The target is UPF0212 protein Mpal_1084 from Methanosphaerula palustris.

Target sequence: MPDYMVTLESAWIIKDVKTMDDAISIAIGEAGKRLNPAAKYVEIETGMMVCPLCNKALNCAVVVANTALVGLTLQMKVFRAESEEHAVRIAKSVIGKALRDVPLNVQDVQEL

Starting binder: GYETIIFQVTYELPPEASKIDMMILGWILMELKAEEEGYLADDFLSLEHEYVKNDKGEDVIKVVMTFEALARKKDHN

Structure prediction before any mutation:
Amino acid sequence: MPDYMVTLESAWIIKDVKTMDDAISIAIGEAGKRLNPAAKYVEIETGMMVCPLCNKALNCAVVVANTALVGLTLQMKVFRAESEEHAVRIAKSVIGKALRDVPLNVQDVQEL
Amino acid sequence: GYETIIFQVTYELPPEASKIDMMILGWILMELKAEEEGYLADDFLSLEHEYVKNDKGEDVIKVVMTFEALARKKDHN
Repeated sequence: MPDYMVTLESAWIIKDVKTMDDAISIAIGEAGKRLNPAAKYVEIETGMMVCPLCNKALNCAVVVANTALVGLTLQMKVFRAESEEHAVRIAKSVIGKALRDVPLNVQDVQEL
Repeated sequence: GYETIIFQVTYELPPEASKIDMMILGWILMELKAEEEGYLADDFLSLEHEYVKNDKGEDVIKVVMTFEALARKKDHN
């Protein structure tokens, strides 16, 4: 049974920030804190957000006054899954349990 | 002075759009509306959505995003 690398996109609401850099730092820190006890092999990176109407790439953070939306990608290695679909279910279950109320979408799945 | 207000944007997306798509478009529209209206300081309050048919009979996601903001009082100063 092969190993898979599953990449999820996520969106984070960060309050009480005025700059993109602060919002990104807080989001990464919060994701790392919440994931560390639950998922040993999750890598966290900024993820470019895409406008769903025009498909134009945006920055990884958009600040409206004191509240930001930050895009992060989360990569998880899933060992010995039965299929690509099974690997995705495992990654979404493990990450989703740790990151309640953070929406997740599958961005990519790669057999290793 | 300033008063706390609730303001919203309402928009539609294709039915295959994700919750992340709803949030991204909502933030874009909220940024534009806040700039247009001159709002200060805001907090995201909620995102609500439903799958409906629009006036043309097309399947869409109707989304309402709500923020709290500070607005300058116009009629009482």

Every structure and binding change here comes from a computer model's prediction of each variant's interface, and none is measured.

The first mutant, I20V+D42A, is predicted to leave binding about where it is. I20, on the binder's helix, lies against target E9, S10, A11, P103, L104 and N105. Valine is a carbon shorter and gives up S10 and N105, but stays hydrophobic and keeps the rest. On the binder's second strand, position 42 hydrogen bonds to target T67 through its backbone, which alanine can also do. The template, meaning the best design so far and the basis of each new mutant, remains the starting binder.

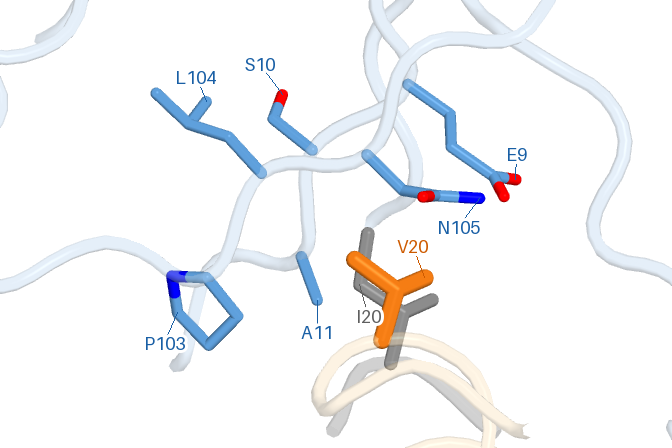
I20V beside target E9, S10, A11, P103, L104 and N105, with the old side chain in gray, the new one in orange and target residues in blue. Throughout, dashed lines are the polar contacts of just the one model drawn; a bond that most other predictions lack is treated as absent in the text.

W27Q+F67S is predicted to impair binding. The binder's helix sets W27 against a largely hydrophobic patch of target I13, V62, V64, T67, A68 and L69. Glutamine hydrogen bonds to the target backbone at V62 and T67 but no longer covers I13 or A68. On the binder's third strand, serine loses the faint contact F67 has with the target. Polar bonds may be a poor substitute for a broad ring, though either swap could contribute, and neither is kept.

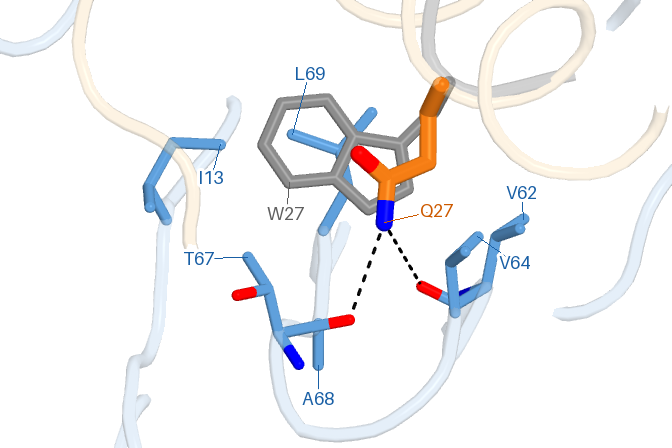
W27Q with target I13, V62, V64, T67, A68 and L69.

With S18Y+M23Y, predicted binding is severely impaired. In the template, binder loop residue S18 hydrogen bonds to target N105, and M23 on the helix fits among target A11, I13, L69 and P103. The mutant cannot be placed on the target with confidence, so there are no new contacts to read. A rigid tyrosine may not fit where flexible methionine does, but the swap at 18 could also be responsible. The template stays.

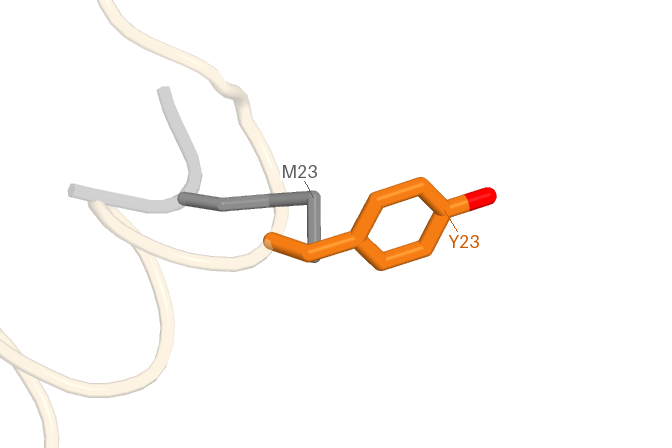
M23Y, with the old binder overlaid on the new pose and no target residue near enough to draw.

L25Y makes little difference to predicted binding. This helix leucine rests on P52 and L53 in a target loop, and tyrosine keeps both while reaching target C51. Meanwhile, binder L13 and I24 lose contact with P52, so the gains and losses may cancel. Leucine is retained.

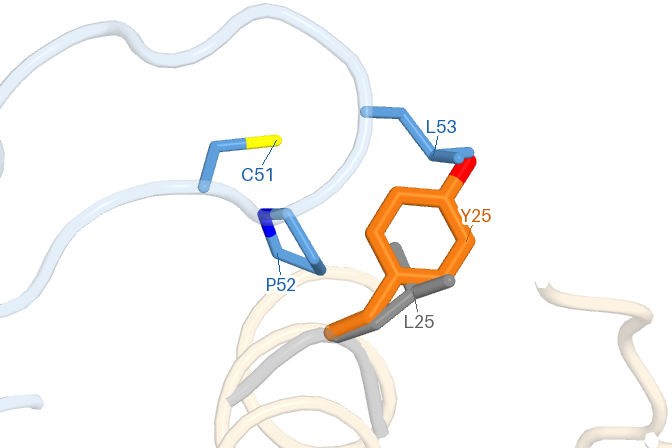
L25Y next to target C51, P52 and L53.

W27F+E31A is predicted to improve binding and becomes the template. Phenylalanine covers the same target patch as tryptophan without the hydrogen bond to the V62 backbone, which suggests the ring matters more than that bond. One helical turn along, binder E31 lies against target V64, whereas alanine only grazes V62, V63 and V64. Binder F67 also gains contact with target T67. Taking a charge away from these valines could help, as could the smaller ring, and the pair does not tell us which.

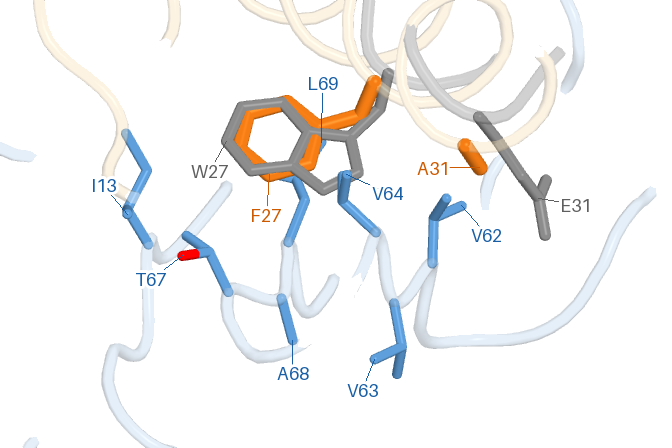
W27F and E31A with target I13, V62, V63, V64, T67, A68 and L69.

On this new template, F67M leaves predicted binding essentially unchanged. The binder's phenylalanine touches target V64 and T67, while methionine keeps only V64. A flexible hydrophobic side chain seems to serve about as well as a ring here, but it brings no advantage, so F67 stays.

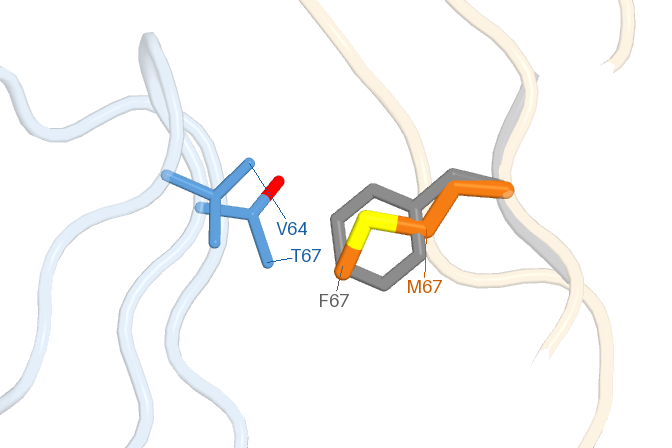
F67M alongside target V64 and T67.

Next is Y39L+L40E, predicted neither to improve nor to impair binding. These positions lie where a binder loop enters the second strand, and both only skim target A65 before and after the swaps. Position 40 also trades a marginal contact with target K18 for one with N66. Such light involvement probably explains why even a new charge is tolerated. Neither swap is carried forward.

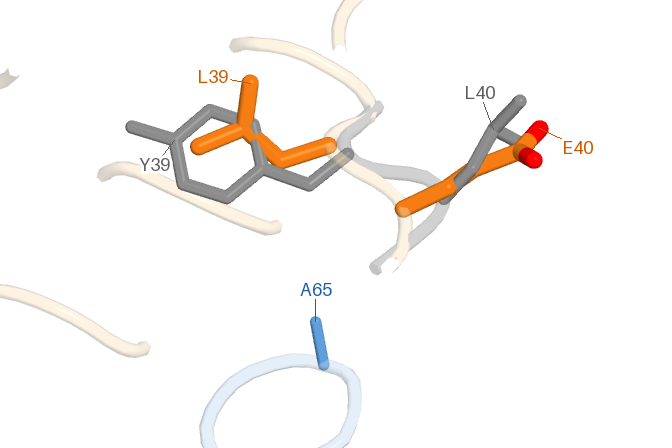
Y39L and L40E near target A65.

M30A is predicted to improve binding, and as a lone swap it can take the credit. Methionine and alanine both contact target V64 from the binder's helix, and the only other change is that binder F67 loses target T67, so the contacts do not explain the gain. Alanine favors helices, and its small size may let this one settle more comfortably against the target, but that is an inference. A30 joins the template.

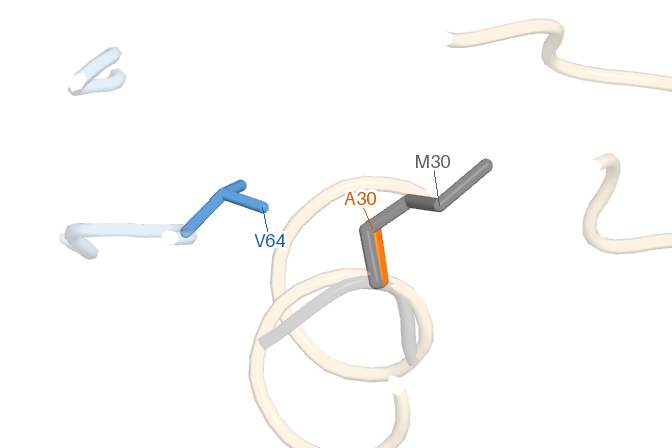
M30A and target V64.

For F27I+F44V, the prediction is impaired binding. Isoleucine at binder position 27 holds on to target V62, V64 and L69 but loses I13, T67 and A68. On the binder's second strand, valine at 44 still touches target I13, as phenylalanine does. The reduced coverage at 27 is the more visible explanation, suggesting that hydrophobicity without the ring's reach is insufficient, although shrinking 44 may cost something too. Both phenylalanines stay.

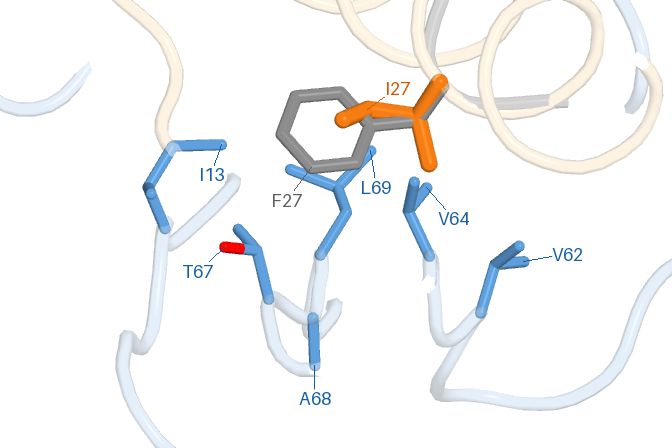
F27I among target I13, V62, V64, T67, A68 and L69.

A31Y+F67V is predicted to impair binding greatly, and the template is unchanged. Despite its size, tyrosine at binder position 31 only brushes target V63 and V64, while valine at 67 loses the hold F67 has on target V64. Binder F27 also loses target V62, and binder I20 loses target N105. Bulk at 31 may disturb how the helix sits, but that effect cannot be separated from the smaller side chain at 67.

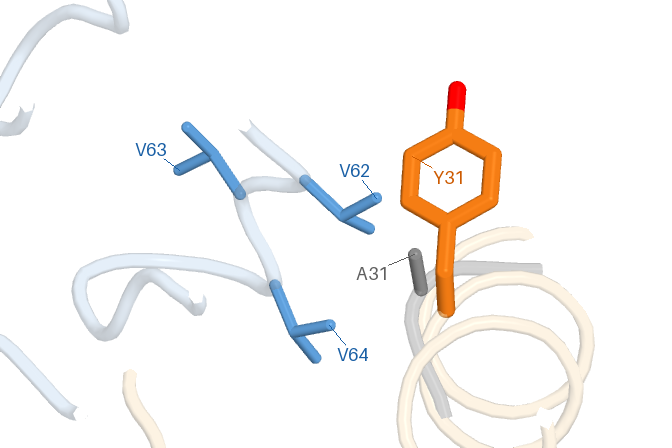
A31Y beside target V62, V63 and V64.

D42A+D43E is predicted to improve binding slightly, and both swaps enter the template. Going into this mutant, binder D42 hydrogen bonds to the target backbone at A65, N66 and T67, and to the T67 side chain. Alanine gives up the bonds made by aspartate's side chain, yet keeps contact with target V64 and its own backbone bonds to N66 and T67. At binder position 43, either acid forms a salt bridge with target K15. The small gain might reflect less charge to bury at 42 or a longer reach at 43, as neither swap is tested alone.

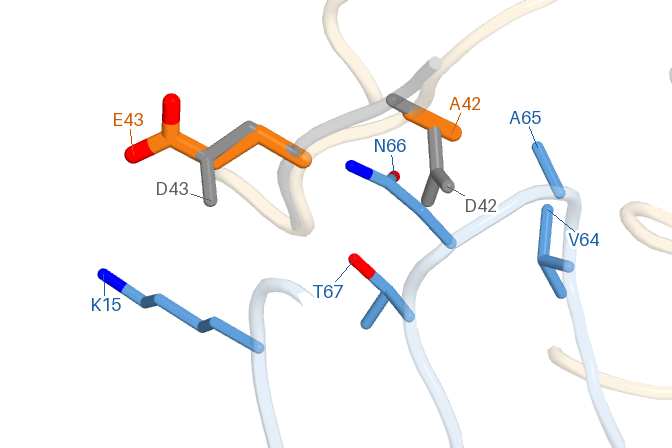
D42A and D43E with target K15, V64, A65, N66 and T67.

Predicted binding is impaired by I20T+F44W, so neither swap is kept. Threonine at binder position 20 gains a hydrogen bond to target E9 but loses S10 and A11, and binder D21 ends up near the like charge of E9. Tryptophan at 44 keeps the contact with target I13. The same charge pairing appears in the first mutant with no net penalty, so the likelier causes are polarity at 20, extra bulk at 44, or both.

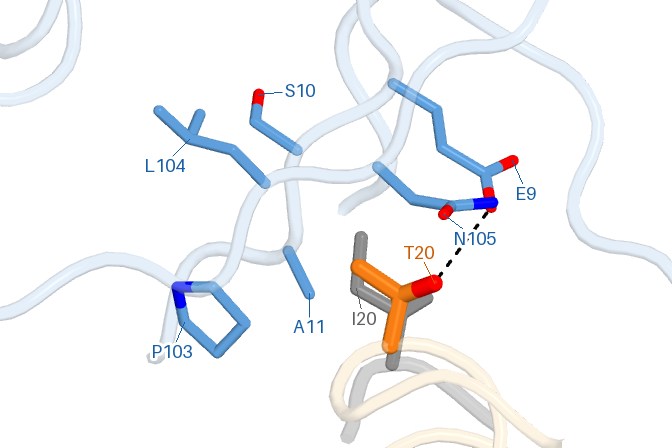
I20T with target E9, S10, A11, P103, L104 and N105.

F27L+F67W is predicted to impair binding. Leucine at binder position 27 reaches target I13, V62, V64 and L69 but misses T67 and A68. The binder's new W67 picks up target T67, yet the pair still falls short and is set aside. Every mutant that removes the aromatic ring at 27 has now fared worse, which points to a need for that ring, although each carries a second swap.

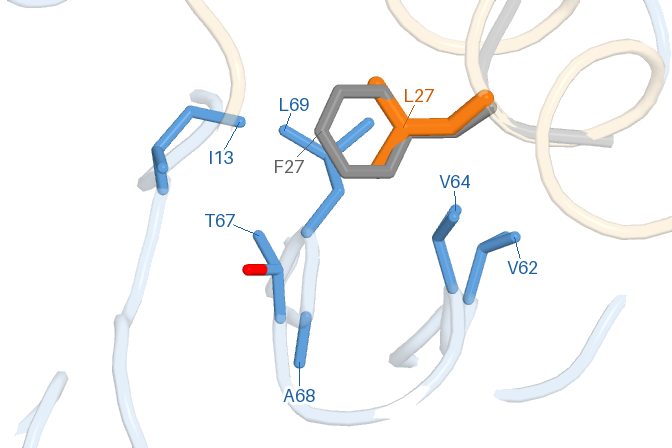
F27L against target I13, V62, V64, T67, A68 and L69.

I20V+F44Y has no clear effect on predicted binding. Valine at binder position 20 loses target S10 and A11, just as threonine does, and binder D21 again approaches target E9. Tyrosine at 44 stays on target I13. Valine and threonine have similar shapes, so the contrast hints that staying nonpolar matters more at 20 than keeping every contact, though the partner swaps differ. The template keeps I20 and F44.

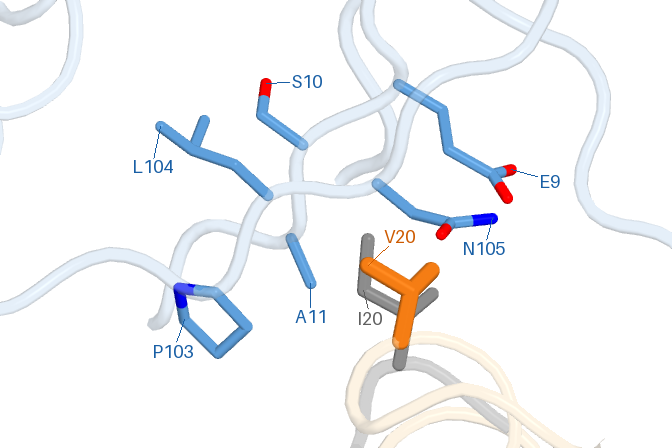
I20V shown with target E9, S10, A11, P103, L104 and N105.

Binding is predicted to hold steady with L40Y+A42S. Tyrosine at binder position 40 remains on the fringe, near target K18 and A65. Serine at 42 preserves alanine's contacts and adds hydrogen bonds to target T67 and the V64 backbone, while binder E43 loses its salt bridge to target K15. These changes may offset each other, or the new bonds may merely replace bonds to water. Neither swap is adopted.

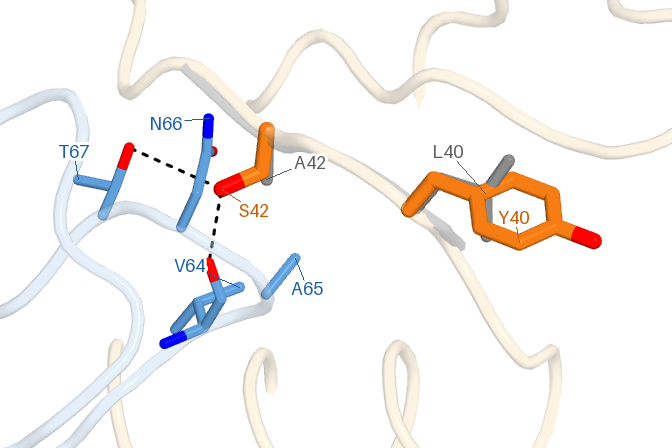
A42S and L40Y near target V64, A65, N66 and T67.

S18T+A41D comes out level with the template in predicted binding. Threonine in the binder loop keeps serine's hydrogen bond to target N105 and adds some packing there. Aspartate at binder position 41 turns a glancing contact into a hydrogen bond with target N66, but neighboring A42 loses its backbone bond to that residue. This looks like an exchange of contacts with no net benefit, and the template stands.

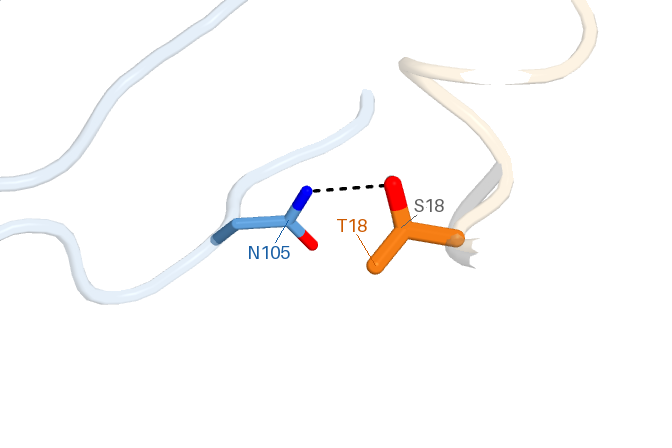
S18T beside target N105.

For E16G+H49Y, no appreciable change in binding is predicted. Binder position 16 is in a loop and 49 is on the second strand, and neither makes lasting contact with the target before or after. Some contacts elsewhere slip, including those to target N105, apparently at little cost. These swaps are left out.

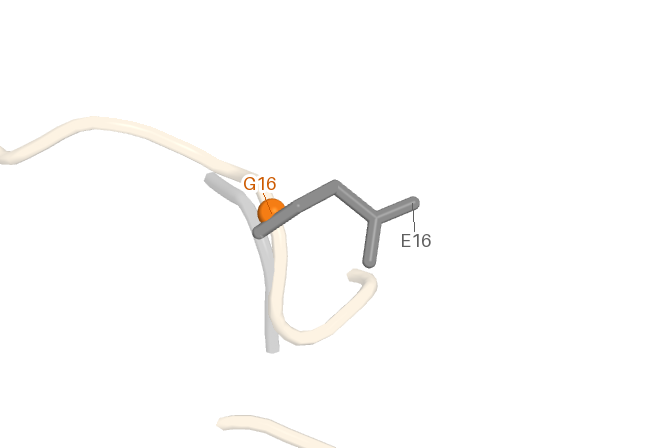
E16G, with no target residue close enough to show.

L25Y+L40P is predicted to bind about as well as the template and does not replace it. Tyrosine at binder position 25 again adds target C51 to P52 and L53, while binder I28 loses C51. Proline at 40 only grazes target A65 and N66. Proline often disrupts strands, so its position at the very start of this one may be why it is tolerated.

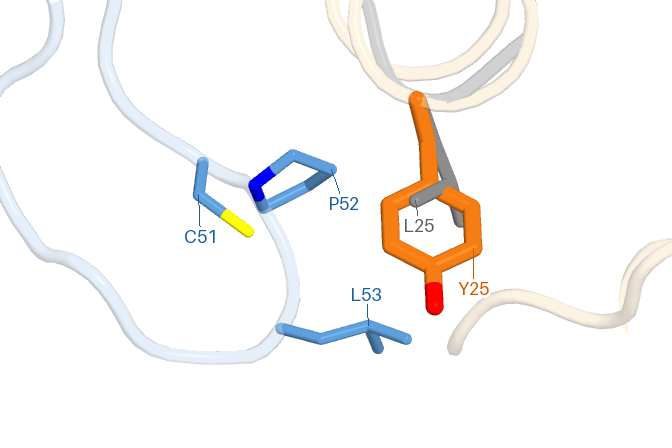
L25Y with target C51, P52 and L53.

The best design overall is the starting binder with W27F+M30A+E31A+D42A+D43E. Together these swaps are predicted to improve binding greatly, and the interface is modelled with confidence.

Final binder: GYETIIFQVTYELPPEASKIDMMILGFILAALKAEEEGYLAAEFLSLEHEYVKNDKGEDVIKVVMTFEALARKKDHN

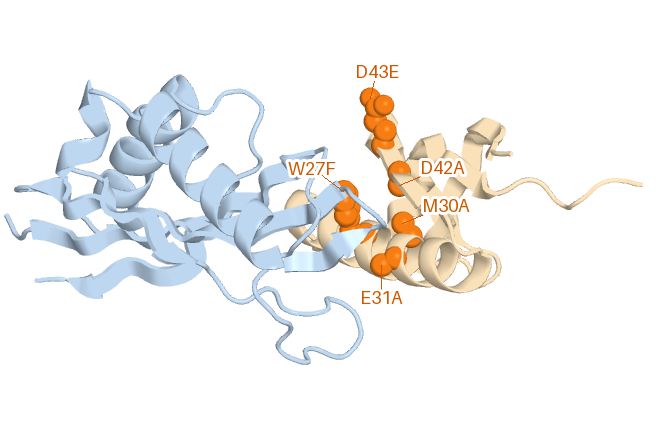
The whole final complex, with the target in pale blue, the binder in pale orange and the side chains that differ from the start as orange spheres.

Against this target, the predictions favor a helix with a hydrophobic face, backed by a strand that hydrogen bonds through its backbone. Binder position 27 does best with an aromatic ring, phenylalanine in the best design, spanning target I13, V62, V64, T67, A68 and L69. Nonpolar I20 and M23 cover the area around target A11 and P103, with valine acceptable at 20. Binder L13, I24, L25 and I28 meet the target loop that carries P52, although only 25 among them is varied.

Near target V64, the predictions favor small, uncharged side chains: alanine at binder positions 30 and 31, and alanine or serine at 42, whose backbone bonds to target N66 and T67. Binder position 44 accepts phenylalanine or tyrosine against target I13, and binder position 67 accepts phenylalanine or methionine. An acid at binder position 43 pairs with target K15, though that bridge does not appear essential.

The swaps to avoid, all judged from paired changes, are nonaromatic residues at 27, tyrosines at 18 and 23 together, tyrosine at 31 with valine at 67, and threonine at 20 with tryptophan at 44. Extra hydrogen bonds and larger side chains around the rim bring no predicted gain, so the priority is to keep the hydrophobic patch covered and the side chains beside it small.